The target is the Rap1a immunity protein domain-containing protein of Parashewanella spongiae.

Target sequence: MWKKALVATLAVASSTTSADFFDGNELVHRLNGGDANTSFSKGLAAGFIVGVYDTVGSKYCPPSNIYTGQLYLVVRKYLDANPEQLQSPASKLVEEAVAEAFPCDKPYK

Starting minibinder sequence: SEREELKAMKKALAKGIKFGLKSMEKFAKKNPKAAAKAMKAMKKLMKKLKKIDDDEDDPPFIKQRLMYIYKNLKKLQEELDS

Co-folded model of the target and the binder:
């Protein structure tokens, strides 16, 4: 119970600035490609994920030569597993996905 | 901090524009006129993005400019989808 309450509290406390750009629902939609210009929509989503990772990834312990395809799968897996959090800012969700996948107490093997 | 988050967002938008430009190169084979228009718009937005001084400008001002760039990218994508 308390672990779930802590996570919800942190999500609320950190969401105000980032919520103005777009949320996890929009990130999922763009990763799925949308309609006629799927390459453009996927490109925008991919660039967003890489941009956040380049900024925050050093706080975690990912492999030093992670392939961008693996990064996209890690983020997609997190979004798919956490549909109740998709109203959170997309940048927060990308960071959480990286933190979950590559914690420093259990480094990537 | 708010400044670190805004720096992350600036970098994210820059990467997004770069990937968007790459995808328009492939689209140009099917519709060169629409692709050229979209690339011109994205390059203009990239120039505006690069003018933001995320170390010196006030965070509310940075946020306002980043939101403007994002809204224009979203509108451009919707036009290309229609």
């Amino acid at each position: 119970m308390w672990k779930k309450a802590l996570v919800a509290t942190l999500a609320v406390a950190s969401s105000t600035t980032s919520a103005d750009f777009f949320d996890g629902n929009e990130l999922v939609h763009r990763l799925n490609g949308g309609d006629a210009n799927t390459s453009f929509s996927k490109g925008l989503a991919a660039g967003f994920i890489v941009g956040v990772y380049d900024t925050v990834g050093s706080k975690y312990c990912p492999p030093s030569n992670i392939y961008t395809g693996q990064l996209y799968l890690v983020v997609r897996k997190y979004l798919d597993a956490n549909p109740e959090q998709l109203q959170s800012p997309a940048s927060k969700l990308v960071e959480e996905a990286v933190a979950e996948a590559f914690p420093c107490d259990k480094p990537y093997k | 901090s708010e400044r670190e988050e805004l720096k992350a967002m600036k970098k994210a938008l820059a990467k997004g524009i770069k990937f968007g430009l790459k995808s328009m190169e492939k689209f140009a084979k099917k519709n060169p006129k629409a692709a050229a228009k979209a690339m011109k718009a994205m390059k203009k937005l990239m120039k505006k993005l690069k003018k933001i001084d995320d170390d010196e400008d006030d965070p509310p001002f940075i946020k306002q400019r980043l939101m403007y760039i994002y809204k224009n990218l979203k509108k451009l994508q919707e036009e290309l989808d229609s």

All structures, and the effect of every substitution, are inferred from computer predictions rather than measured.

## Candidate 1: F19M + M67R

In the starting design, the first parent, binder Phe19 lies against target Gly43, Ala46 and Gly47, while binder Met67 touches target Asp20 and Phe21. For predicted binding, F19M + M67R is inconsequential, and the parent is kept. Met19 retains only the Gly43 contact, whereas Arg67 stays on Phe21 and forms a salt bridge with Asp20. The new charge pair may offset the reduced packing.

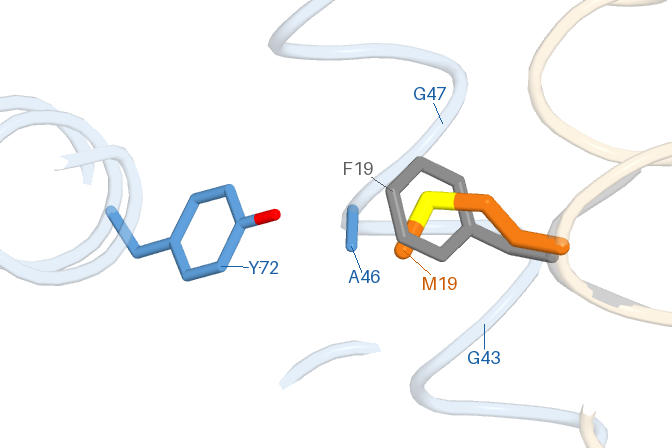
F19M beside target Gly43, Ala46 and Gly47, with the old side chain gray, the new one orange and target residues blue. These views use one predicted model apiece and draw its polar contacts as dashes; the text follows the consensus of the predictions, so the two can differ.

## Candidate 2: M9L + A12I

On the binder's first helix, Met9 touches target Phe21 and Phe48, and Ala12 touches target Phe48 and Gly51. It would seem that M9L + A12I leaves predicted affinity lower. The candidate cannot be placed reliably on the target. Two branched side chains one turn apart may be hard to accommodate, but neither can be blamed alone.

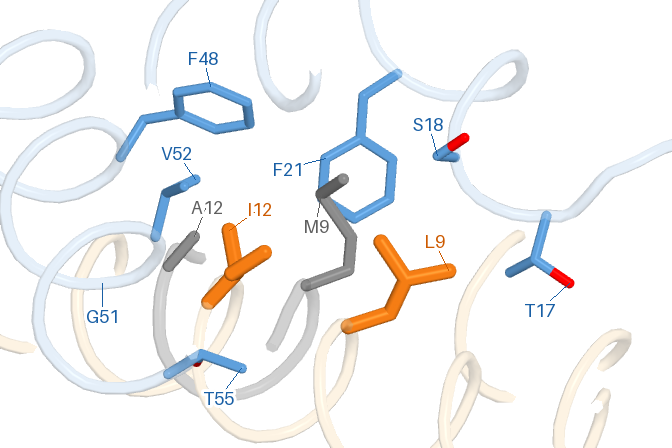
M9L and A12I near target Phe21, Phe48 and Gly51.

## Candidate 3: A12I + K74G

The same substitution at Ala12, beside target Phe48 and Gly51, now accompanies one at Lys74, which bridges from the binder's third helix to target Glu26. A12I + K74G is a predicted regression from the parent. Its binding position is uncertain. Glycine cannot form the salt bridge and tends to loosen helices, either of which could contribute.

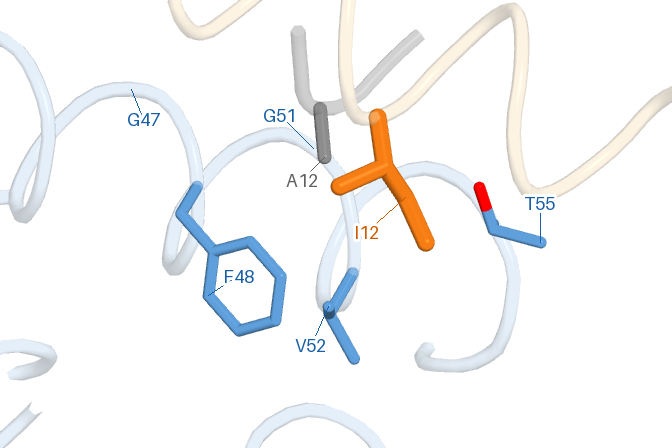
A12I near target Phe48, Gly51 and Val52.

## Candidate 4: E2M + S23V

In the binder's first helix, Glu2 makes no lasting target contact and Ser23 rests on target Ser39. Given E2M + S23V, the binder is expected to bind worse. No dependable complex emerges to explain why, although branched, nonpolar valine may suit the polar target serine poorly.

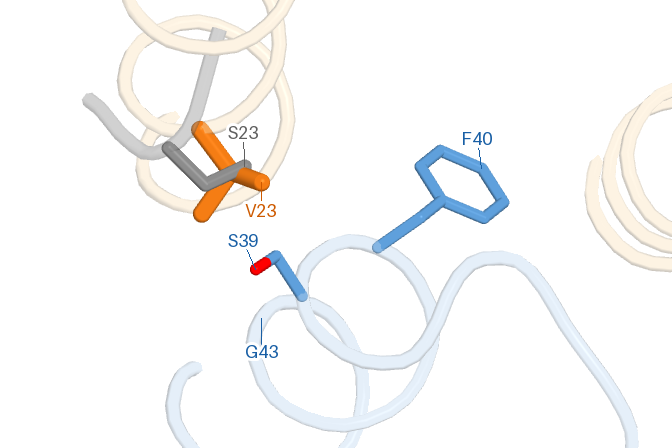
S23V beside target Ser39, Phe40 and Gly43.

## Candidate 5: F19V + K63Y + Y70F

Binder Phe19 covers target Gly43, Ala46 and Gly47. On the binder's third helix, Lys63 pairs with target Asp20, and Tyr70 touches target Phe21 and Phe22 while hydrogen bonding to Glu26. After F19V + K63Y + Y70F, computed affinity is far lower. The new contacts cannot be assigned, but the substitutions remove a broad ring, a charge and a hydroxyl together, and these losses may add up.

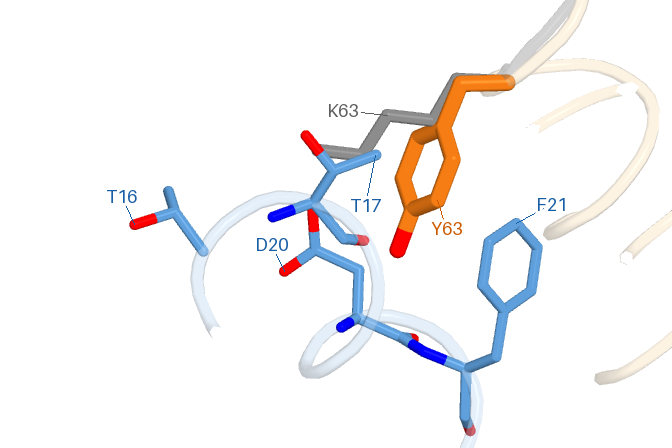
K63Y near target Asp20 and Phe21, with the candidate superimposed on the parent's pose.

## Candidate 6: A12I + K74D + L76I

Binder Ala12 touches target Phe48 and Gly51, binder Lys74 pairs with target Glu26, and Leu76, further along the third helix, has no steady partner. Predicted affinity following A12I + K74D + L76I turns out far higher, and this candidate becomes the parent.

Ile12 additionally reaches target Val52, and Ile76 meets target Phe40, both extending hydrophobic contact. Asp74 forms a salt bridge with target Arg30, despite lying near the like charge of Glu26. Because A12I also occurs in two unfavorable candidates, the gain probably depends on the third-helix substitutions or on the combination.

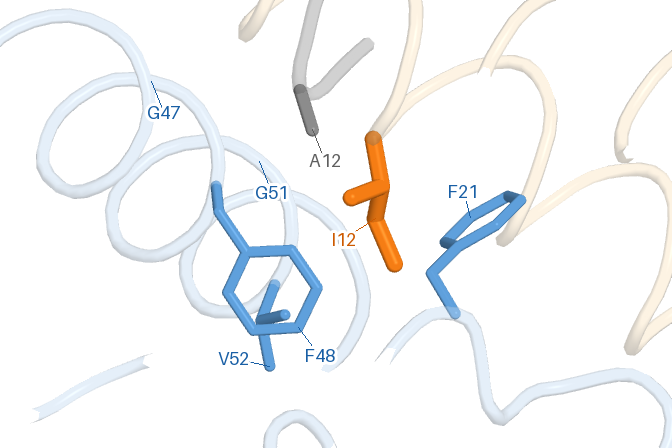
A12I among target Phe21, Phe48, Gly51 and Val52.

## Candidate 7: L13Y + F19L

In the new parent's first helix, Leu13 touches target Phe21, and Phe19 lies over target Ala46, Gly47 and Val50. For modelled binding, L13Y + F19L is very harmful. The prediction settles on no clear arrangement. Tyrosine may crowd Phe21, or leucine may cover the shallow target surface less well than a flat ring.

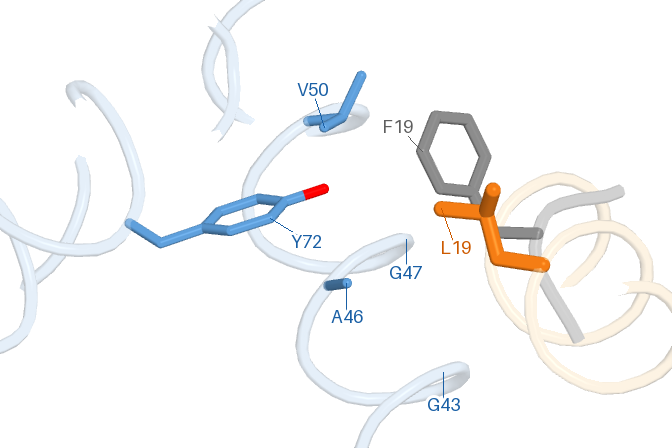
F19L beside target Ala46, Gly47 and Val50.

## Candidate 8: M9W + I12L

Binder Met9 contacts target Ala19 and Phe21, while binder Ile12 fits against target Phe48, Gly51 and Val52. M9W + I12L appears to leave predicted affinity much lower. Without a trustworthy complex the cause is conjectural: tryptophan is considerably bulkier than methionine, and leucine branches at a different carbon from isoleucine, so either could disturb a close fit.

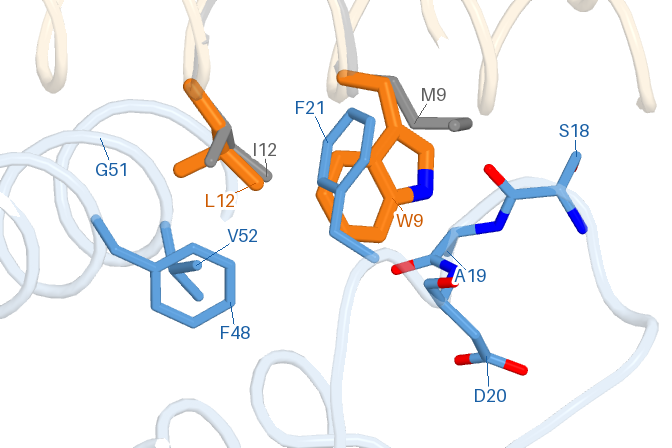
M9W and I12L near target Phe21, Phe48 and Val52, with the candidate superimposed on the parent's pose.

## Candidate 9: K15R + K26D

On the binder's first helix, Lys15 runs across target Gly47, Val50 and Gly51 to a salt bridge with Asp54, whereas Lys26 has no steady contact. K15R + K26D is a predicted improvement on the parent, and both substitutions are carried forward.

Arg15 keeps the same partners, and Asp26 only grazes target Ser39. Elsewhere, binder Ala8 meets target Thr55, binder Gln77 leans on target Arg30, and binder Asp81 hydrogen bonds to the backbone of target Asp35. The whole binder may seat better, though the local contacts do not show which substitution is responsible.

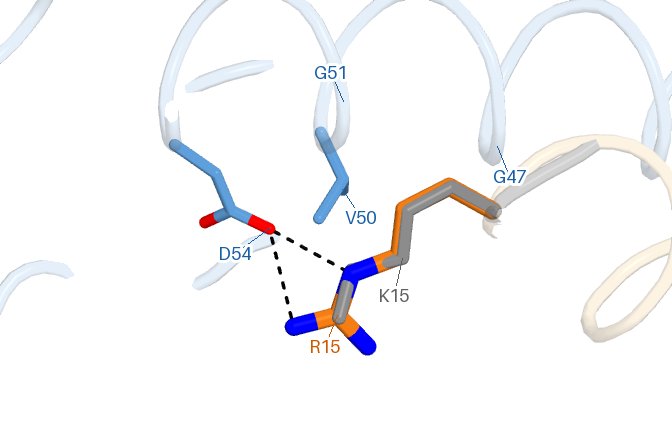
K15R beside target Gly47, Val50, Gly51 and Asp54.

## Candidate 10: M67I + Q77Y

On the binder's third helix, Met67 touches target Phe21, while Gln77 hydrogen bonds to target Arg30 and Ser41 and lies against Arg30 and Phe40. With M67I + Q77Y, the binder is expected to bind far worse. Its placement is unresolved. A rigid tyrosine probably cannot reproduce glutamine's hydrogen bonds, although Ile67 may also contribute.

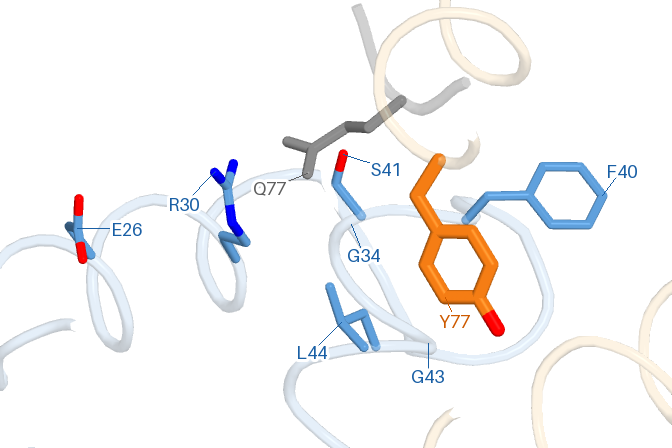
Q77Y among target Arg30, Phe40 and Ser41.

## Candidate 11: A8S + K63E + Y70W

Binder Ala8 touches target Thr55, and binder Lys63 now lacks a steady partner. Binder Tyr70 sits among target Phe21, Phe22 and Arg30, hydrogen bonding to the arginine. After A8S + K63E + Y70W, predicted affinity is far lower.

Ser8 scarcely reaches Thr55, while Glu63 hydrogen bonds to target Ser18. Trp70 keeps its neighbors but moves its hydrogen bond to the Phe21 backbone. Binder Gln77 loses its packing against Arg30, and binder Asp81 its hold on target Asp35. Disruption around Arg30 may outweigh the new bonds.

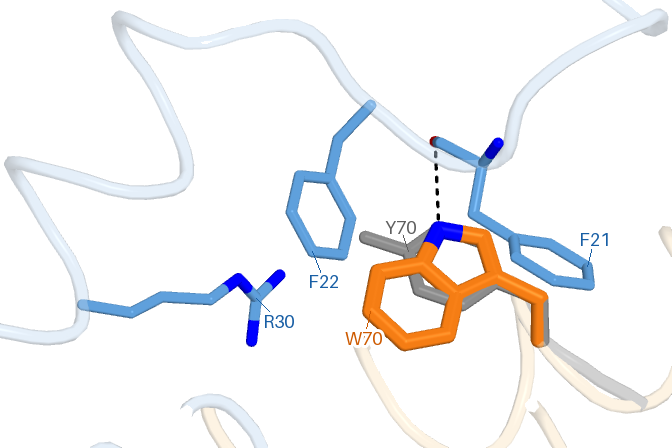
Y70W beside target Phe21, Phe22 and Arg30, with the parent superimposed on the candidate's pose.

## Candidate 12: M9I + G16M

Binder Met9 touches target Ala19 and Phe21, and Gly16, two turns along, only brushes target Leu44 and Gly47. Computed affinity following M9I + G16M turns out higher, making this the parent. Ile9 keeps just the Phe21 contact, while Met16 settles against target Leu44 and Phe48. Methionine plausibly fills a hydrophobic gap and steadies the helix, but its effect is not separated from that of Ile9.

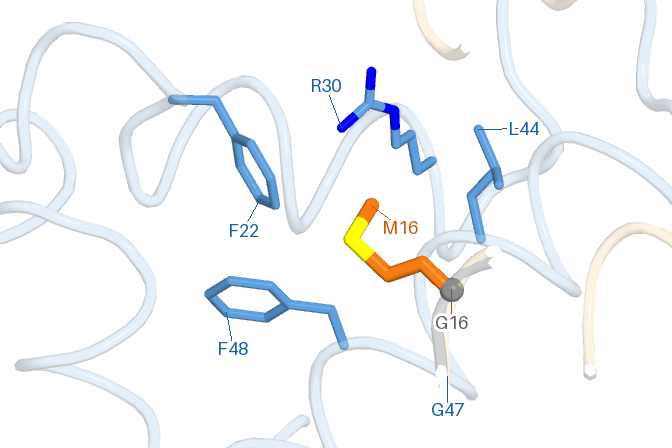
G16M beside target Leu44, Gly47 and Phe48.

## Candidate 13: E5L + A8G

Near the binder's amino terminus, Glu5 has no lasting contact and Ala8 rests on target Thr55. For predicted binding, E5L + A8G makes little difference, so the parent stands. Leu5 gains a contact with target Thr17 as Gly8 nearly loses Thr55. The effects may cancel, or both may be small.

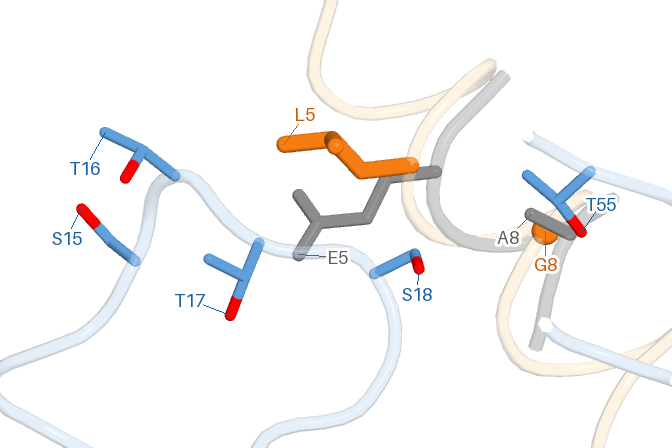
E5L and A8G near target Thr17 and Thr55.

## Candidate 14: F19L + D26H

Binder Phe19 spans target Gly43, Ala46, Gly47 and Val50, and binder Asp26 lies just within reach of target Ser39. It would seem that F19L + D26H leaves modelled affinity far lower. No reliable contacts can be read. This second large loss involving F19L suggests that branched leucine fits the flat patch poorly, where flexible methionine is tolerated in an earlier parent. Neither is tested alone.

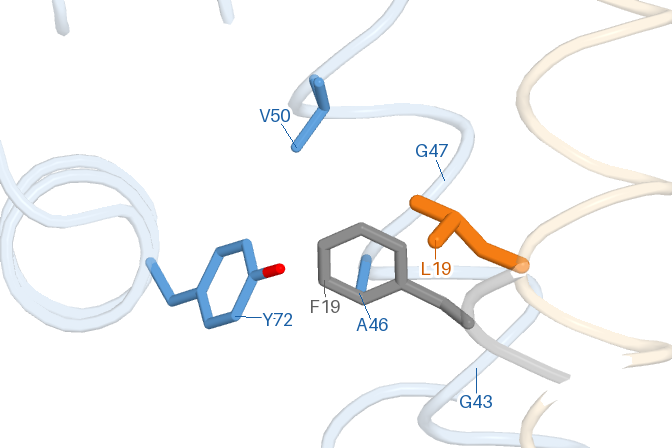
F19L near target Gly43, Ala46, Gly47 and Val50.

## Candidate 15: A8L + L80E

Binder Ala8 contacts target Thr55, and Leu80, at the end of the third helix, contacts target Phe40. A8L + L80E is a large predicted regression from the parent. Both new side chains keep those partners, and binder Gln77 regains a hydrogen bond to target Ser41. However, binder Phe27 and Tyr70 lose packing against target Thr38 and Arg30, respectively, and binder Asp81 loses its backbone hydrogen bond to target Asp35. A carboxylate against a hydrophobic ring is a likely cost, though the bulk of Leu8 may matter too.

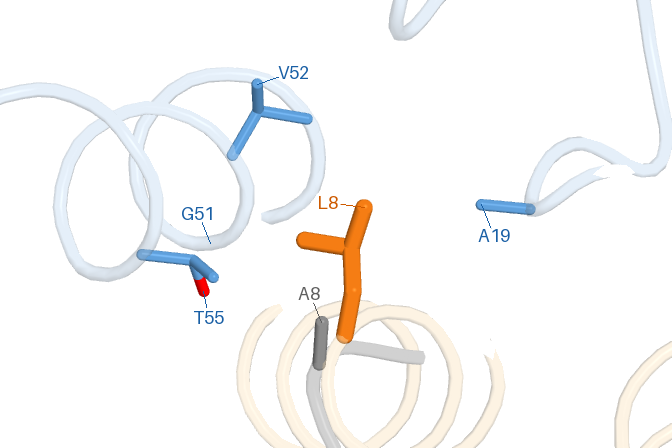
A8L near target Gly51, Val52 and Thr55.

## Candidate 16: F27Q + Y70D + D74F

Binder Phe27 touches target Thr38, and binder Tyr70 lies against target Phe21, Phe22 and Arg30. That arginine hydrogen bonds to Tyr70 and pairs with binder Asp74. Given F27Q + Y70D + D74F, the binder is predicted to bind worse.

Gln27 merely skims target Thr38 and Ser39, and Asp70 hardly reaches Phe21. Binder Asp81 again loses its hold on target Asp35. Phe74 gives up the salt bridge but lies against Phe22 and Arg30, perhaps partly replacing the tyrosine ring.

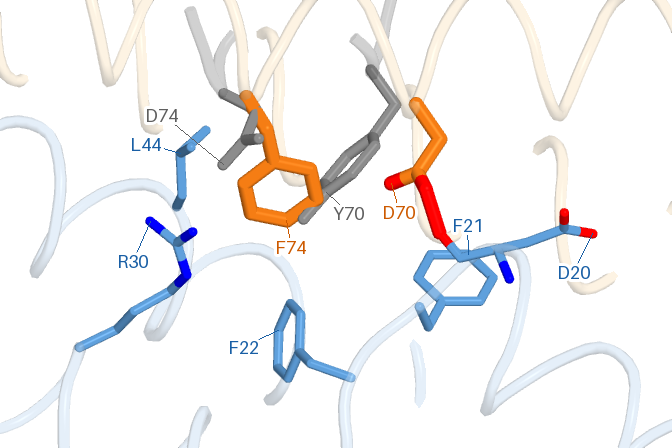
Y70D and D74F near target Phe21, Phe22 and Arg30.

## What the target favors

The best design is candidate 12, with far better predicted binding than the start. It carries M9I + A12I + K15R + G16M + K26D + K74D + L76I.

Final sequence: SEREELKAIKKILARMIKFGLKSMEDFAKKNPKAAAKAMKAMKKLMKKLKKIDDDEDDPPFIKQRLMYIYKNLDKIQEELDS

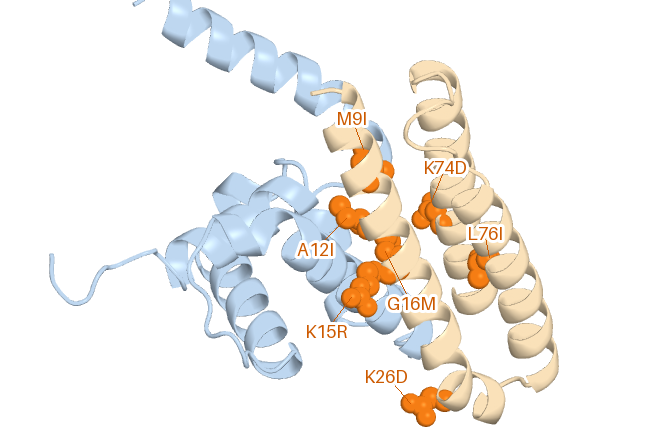
The final complex, with the target pale blue, the binder pale orange and side chains that differ from the start as orange spheres.

Because every candidate combines substitutions, preferences at single positions remain inferences. Along the binder's first helix, the predictions favor hydrophobic side chains shaped to the target: Ile9 on target Phe21, Ile12 and Met16 around target Phe48, and the flat ring of Phe19 over the surface left open by target Gly43 and Gly47. A long, positive side chain at binder position 15 reaches target Asp54.

Along the third helix, they favor Tyr70 against target Phe21 and Phe22, with its hydroxyl joining binder Asp74 and Gln77 in a polar network around target Arg30. Binder Met24, Met42, Ile76 and Leu80, drawn from all three helices, give target Phe40 a nonpolar surround.

The predictions disfavor combinations that put valine or leucine at binder position 19, large aromatic rings at 9, 13 or 77, glycine at 74 or a negative charge at 80, as well as those that replace Tyr70.